The target was N-alpha-acetyltransferase 38, the NatC auxiliary subunit, from Schizosaccharomyces.

Target sequence: MENGEILLTSWLNRSVHIEIFDERKFIGKFLCTDREGAAILSNTTEYNKGFSRALGLVVIPGKHIKSFSVRA

Starting minibinder: GPEEEIEEIQEELEEIFEEVEEEEDPEELREKFRRMRRLFRRLREAGEAAGLDAVIIPGDPRAQAAFLKKWQALPPEEQREIAADLAAIRRNQ

The predicted pose of the binder on its target:
């Protein structure tokens, strides 16, 4: 099987929590990835320094992802 | 510049969301999903060029919800293949 990109595909359609290096956090449904490890999320909420806002669909480049975890 | 490209891609995505809402043919739906997948990649690239750490895809929430419902109805194997662009990965190396 292919590398980490194939592993990420096993998490598709799961609710995920992504933190990026500027400390923002995103919770949403993992919709797509690409060969660079980007995450496309749907139904996404952004959390930034105690504030939250609903974003809907968001593209997060993989190089900005500090952590990626699957939620229930 | 990259900001203009982002807007163009976002507009193209909005059009596809509307097309998916009206599309009932599974093969045509899969092709539209593959187009969207390619646009997501271009959007990532343009966002990086613009210095953005995340790129929001605006659009009518109703159209986005309809798209998600049809996306979720795809057989899991097809969904995985399109969502991860596995065919393009194999062709690259």
């Amino acid at each position: 099987m292919e590398n980490g990109e194939i592993l990420l595909t096993s998490w598709l359609n799961r609710s995920v929590h992504i933190e990026i290096f500027d400390e923002r956090k995103f919770i949403g449904k993992f919709l797509c990835t690409d060969r660079e490890g980007a995450a496309i999320l749907s139904n996404t909420t952004e959390y930034n320094k105690g504030f939250s806002r609903a974003l809907g669909l968001v593209v997060i480049p993989g190089k900005h992802i500090k952590s990626f975890s699957v939620r229930a | 510049g990259p900001e203009e490209e982002i807007e163009e891609i976002q507009e193209e995505l909005e059009e596809i969301f509307e097309e998916v809402e009206e599309e009932e043919d599974p093969e045509e739906l899969r092709e539209k999903f593959r187009r969207m997948r390619r646009l997501f990649r271009r959007l990532r690239e343009a966002g990086e060029a613009a210095g953005l750490d995340a790129v929001i895809i605006p659009g009518d929430p109703r159209a986005q919800a309809a798209f998600l419902k049809k996306w979720q109805a795809l057989p899991p194997e097809e969904q995985r293949e399109i969502a991860a662009d596995l065919a393009a990965i194999r062709r690259n190396q």

All structures and binding outcomes described here were computed, and none was measured in an assay.

## Trial 1: W71Y

The binder was changed by W71Y, and predicted binding suffered. On helix 3, W71 had rested against target L31 and C32, whereas the variant could not be placed reliably on the target. Tyrosine is smaller and more polar, so it may have covered that hydrophobic patch less well.

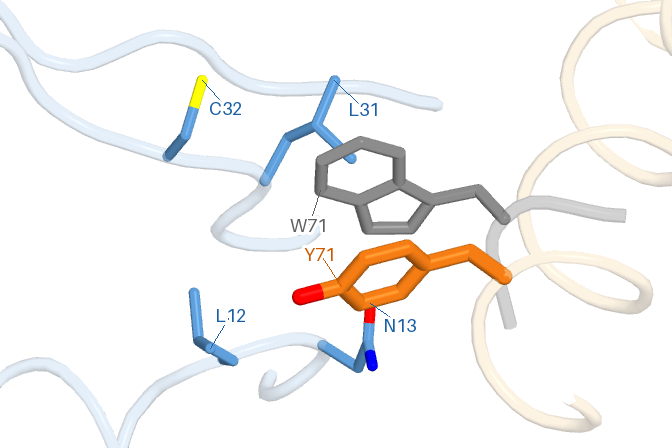
W71Y beside target L31 and C32, with the old side chain gray, the new one orange and target residues blue. Each close-up shows one of several predicted models, with close polar atoms joined by dashes; some don't hold up in repeat predictions, and the text doesn't count them.

## Trial 2: L86Y

L86Y yielded a binder predicted to match the incumbent, still the starting design. L86, on helix 4, had no consistent partner, and tyrosine only grazed target T33, D34 and R35, apparently too lightly to matter.

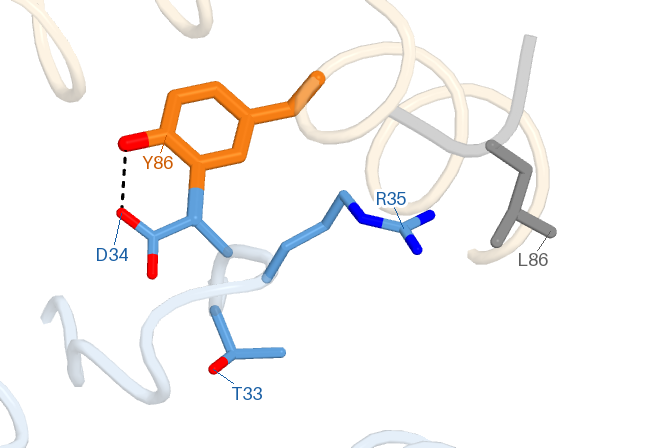
L86Y near target T33, D34 and R35, with the old binder superposed on the new pose.

## Trial 3: Q64L

The Q64L variant's predicted affinity decreased. Q64, on helix 3, had lain against target L57. Leucine might seem a natural partner there, but no dependable binding mode emerged. Perhaps glutamine's reach or polar amide was needed.

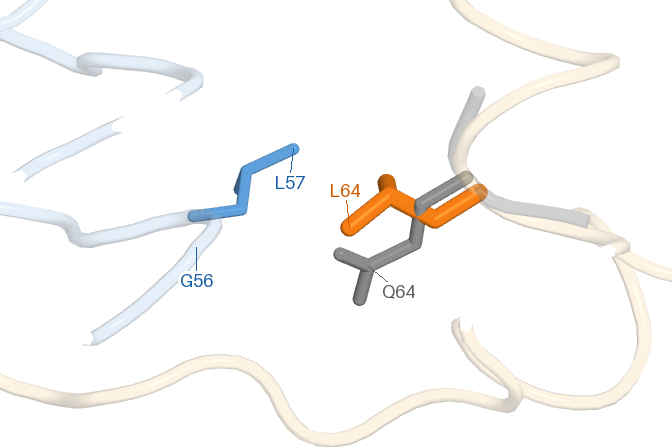
Q64L beside target G56 and L57.

## Trial 4: V55F/Q79D

In the V55F/Q79D variant, modelled recognition of the target was poorer than in the incumbent. The strand residue V55 had paired its backbone with target V59, and Q79 on helix 4 had hydrogen-bonded to target N13. The variant gave no trustworthy complex. The ring may have crowded the strand, or the shorter aspartate may have lost the hydrogen bond, but these effects could not be separated.

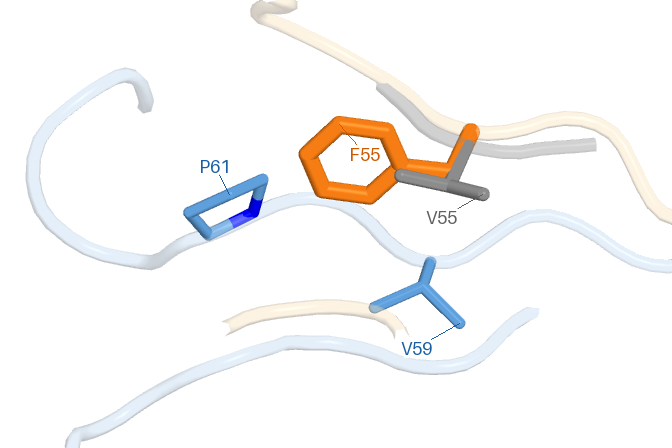
V55F beside target V59 and P61.

## Trial 5: A54V/F67M

The binder received A54V/F67M, and predicted binding was enhanced. In the loop before the strand, A54 had only brushed the target, while valine settled against target F26 and I60. On helix 3, methionine gave up the phenylalanine's contact with target L31 and merely skimmed target L57. Binder R80 also came to rest on target T9. Hydrophobic burial by V54 was a plausible cause, though neither edit was tested alone. Both were carried forward.

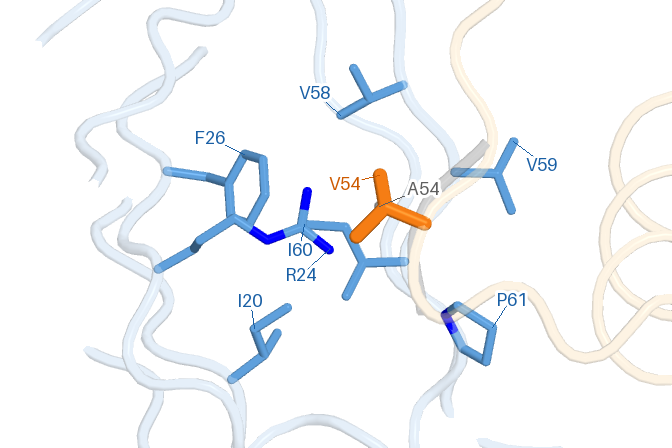
A54V among target R24, F26, V59, I60 and P61.

## Trial 6: I89L

Applied to the new incumbent, I89L gave equivalent predicted binding. Neither isomer kept hold of the target from this helix 4 position, and I89 stayed.

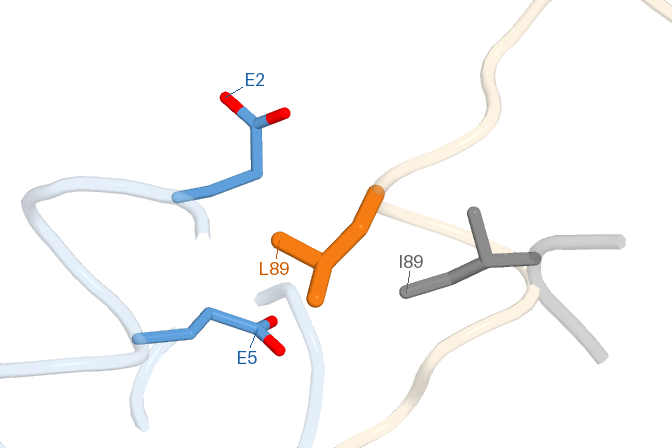
I89L with target E2 and E5, the old binder superposed on the new pose.

## Trial 7: R44Y/E48Q

The R44Y/E48Q variant's computed affinity fell. From helix 2, R44 had formed a salt bridge with target D34 and lain along E36, A38, V59 and P61. Tyrosine kept the nonpolar partners but lost the acidic ones, and Q48 loosened the contact E48 had made with target P61 and K63. A new hydrogen bond from binder D53 to target H64 did not compensate. The missing salt bridge was a likely cost, although E48Q may have contributed.

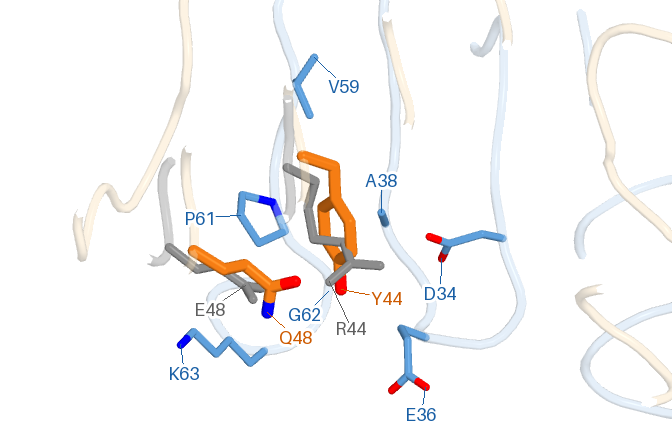
R44Y/E48Q facing target D34, E36, A38, V59, P61 and K63.

## Trial 8: F40M

With F40M, predicted recognition was weaker than in the incumbent. The helix 2 phenylalanine had covered target L31, C32 and I40. Methionine kept target I40 and reached L57 but left L31 and C32, suggesting that a broad, rigid ring suited this patch better than a flexible chain.

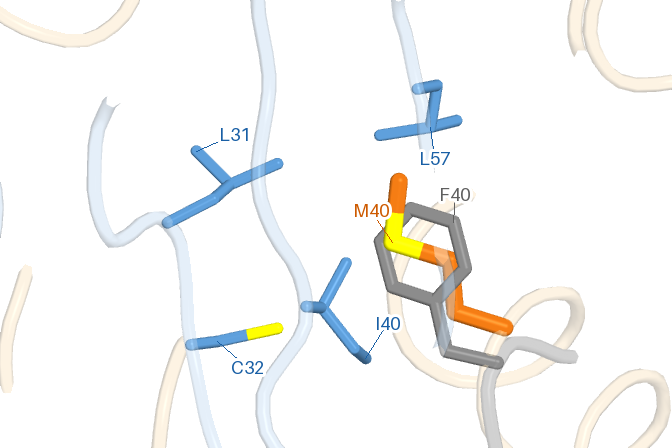
F40M against target L31, C32, I40 and L57.

## Trial 9: I57W

The binder was changed by I57W, which impaired predicted binding. Like isoleucine, tryptophan at this strand position lay against target L57 and hydrogen-bonded to it through the backbone. Elsewhere, binder F40 gained target L57 while binder A83 lost target C32. The local contacts did not explain the decline, though the added bulk may have disturbed the neighbouring helices.

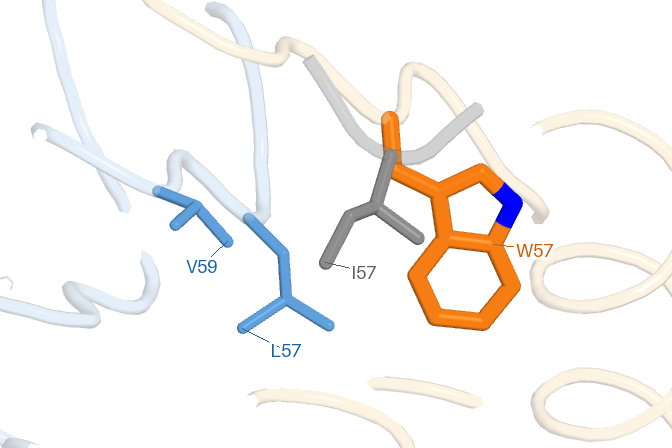
I57W beside target L57 and V59.

## Trial 10: L68Q

L68Q produced a binder predicted to be on a par with the incumbent. On helix 3, leucine's packing against target L31 and S42 gave way to a hydrogen bond with S42, while binder M67 picked up target L31. The exchange appeared roughly even, and L68 was retained.

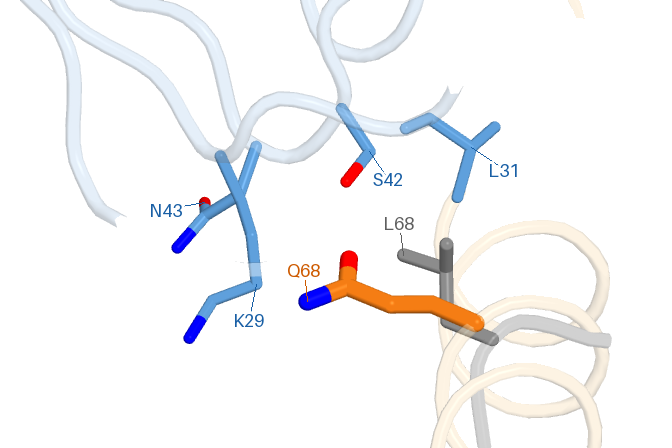
L68Q near target K29, L31, S42 and N43.

## Trial 11: V54E

The V54E variant's predicted affinity was maintained. Glutamate in this loop preserved valine's contacts with target F26 and I60, added V58 and formed a salt bridge with R24. It also approached target E46, so repulsion and the cost of desolvating a charge may have cancelled the gain. V54 stayed.

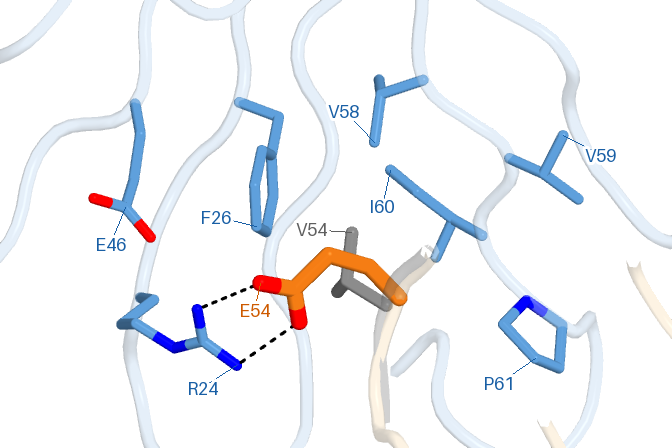
V54E among target R24, F26, E46, V58 and I60.

## Trial 12: R44N/V55L

In the R44N/V55L variant, computed recognition fell below the incumbent's. The short asparagine retained only target V59, losing the salt bridge to D34 and the contacts with E36, A38 and P61. L55 preserved the backbone pairing with target V59. This again pointed to the arginine, although leucine's lower preference for strands could also have played a part.

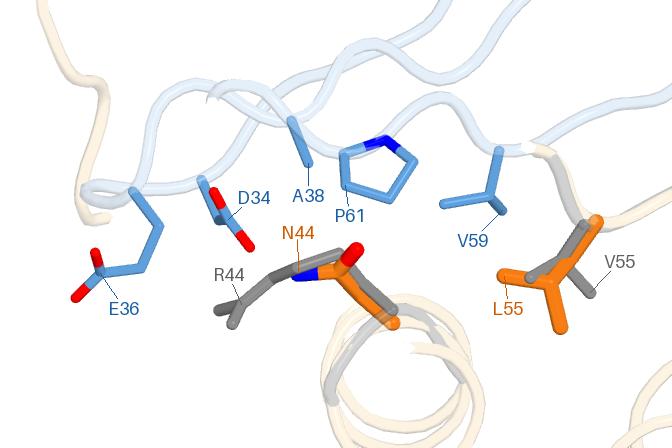
R44N/V55L facing target D34, E36, A38, V59 and P61.

## Trial 13: L52F/R80Q

The binder was altered by L52F/R80Q, with no net effect on predicted binding. Either side chain at loop position 52 made only glancing contact with target H64, and on helix 4 the glutamine leaned on target L12 where arginine had met T9. Neither edit was kept.

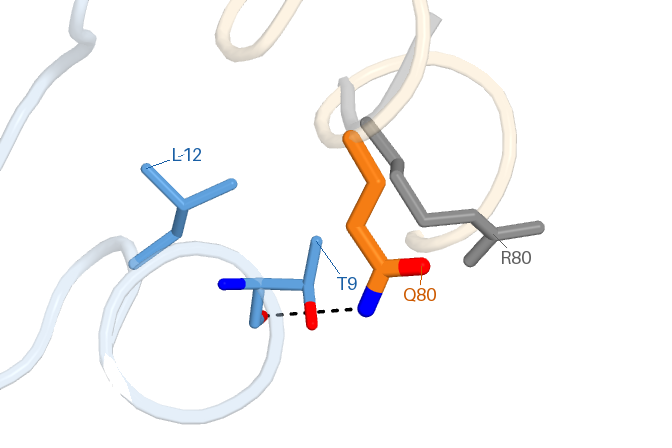
R80Q near target T9 and L12.

## Trial 14: F17L

F17L yielded a binder predicted to hold the target more tightly, and it became the incumbent. On helix 1, leucine touched target L57 as phenylalanine had. Binder Q64 gained a hydrogen bond to the backbone of that same residue, and binder M67 met target L31, while binder R37 lost its hydrogen bond to the backbone of target T33. The smaller side chain may have let helix 3 seat more closely.

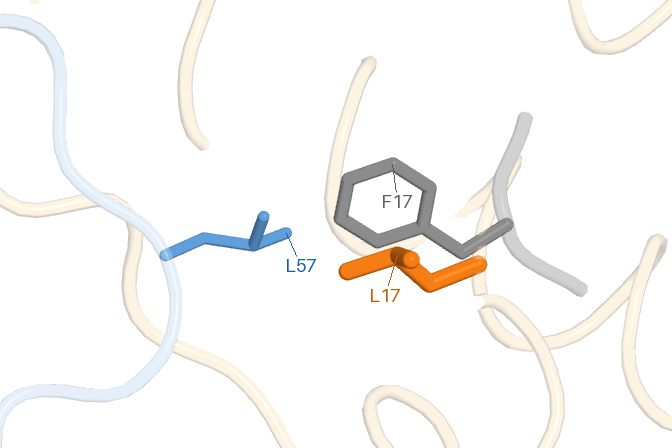
F17L beside target L57.

## Trial 15: A84L/R90Q

The A84L/R90Q variant's modelled affinity was essentially unchanged. On helix 4, A84 had scarcely reached target T9, whereas leucine nestled against L8, T9 and L12. Replacing R90, however, removed a salt bridge with target E5 and most of the contact with target R35. A gain and a loss may have offset each other, and the pair was not adopted.

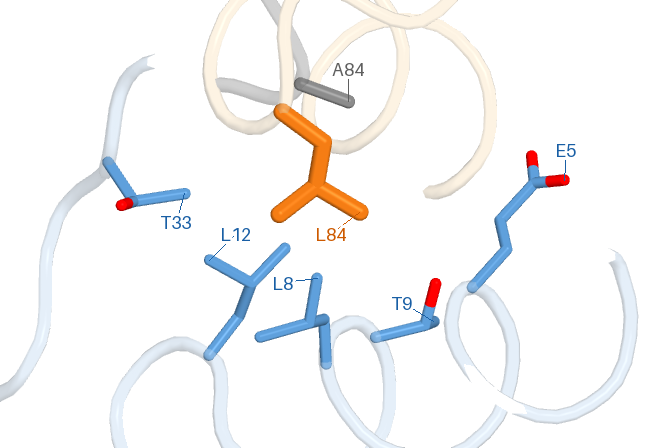
A84L against target L8, T9 and L12.

## Trial 16: K70G

In the K70G variant, predicted recognition improved over the incumbent, and the edit was kept. Neither residue at this helix 3 position engaged the target consistently, but the binder shifted on its surface. Binder R37 regained its hydrogen bond to the target T33 backbone, and binder L43 and A63 met target V59 and L31, respectively. Binder L17 left target L57, and binder R44 left target A38 and V59. Glycine may have allowed the helix to adjust, but no direct contact accounted for the gain.

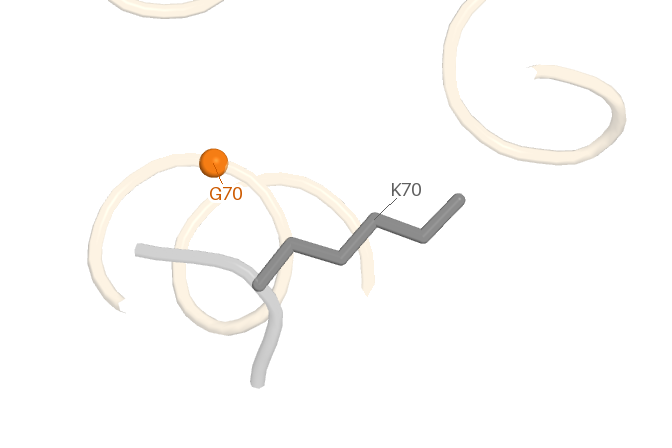
K70G with the old binder superposed on the new pose and no target residue near enough to draw.

## The resulting design

The best design carried F17L/A54V/F67M/K70G. It was predicted to bind far better than the start, with a confidently modelled interface.

Final sequence: GPEEEIEEIQEELEEILEEVEEEEDPEELREKFRRMRRLFRRLREAGEAAGLDVVIIPGDPRAQAAMLKGWQALPPEEQREIAADLAAIRRNQ

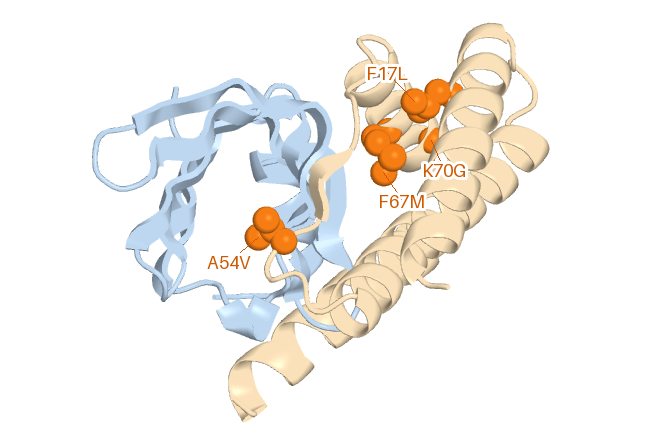
The final complex, with the target pale blue, the binder pale orange and side chains that differ from the start as orange spheres.

## What the target wants

The predictions favored a binder strand paired through V55 and I57 with the backbone of target V59 and L57, using compact, branched side chains. Alongside it, they favored an aromatic ring at binder position 40 over target C32 and I40, and a long, positive arginine at 44 reaching target D34. At binder position 54, valine and glutamate served about equally, both covering target F26 and I60. Leucine was preferred to phenylalanine at 17 and glycine to lysine at 70, apparently for indirect reasons, while methionine at 67 was favored only as part of a pair.

Every variant that enlarged binder V55 or I57, or replaced F40 or R44, was predicted to bind worse, though the V55 and R44 edits were never isolated. The predictions also argued against Q64L and W71Y, but both were tested before the binder shifted. In the final model, Q64 lay against target N13, K29 and L31, and W71 against target L8 and L12. Extra contacts from helix 4 alone offered no evident advantage, so the predictions favored preserving the strand and helix 2 anchors while adjusting the residues around them.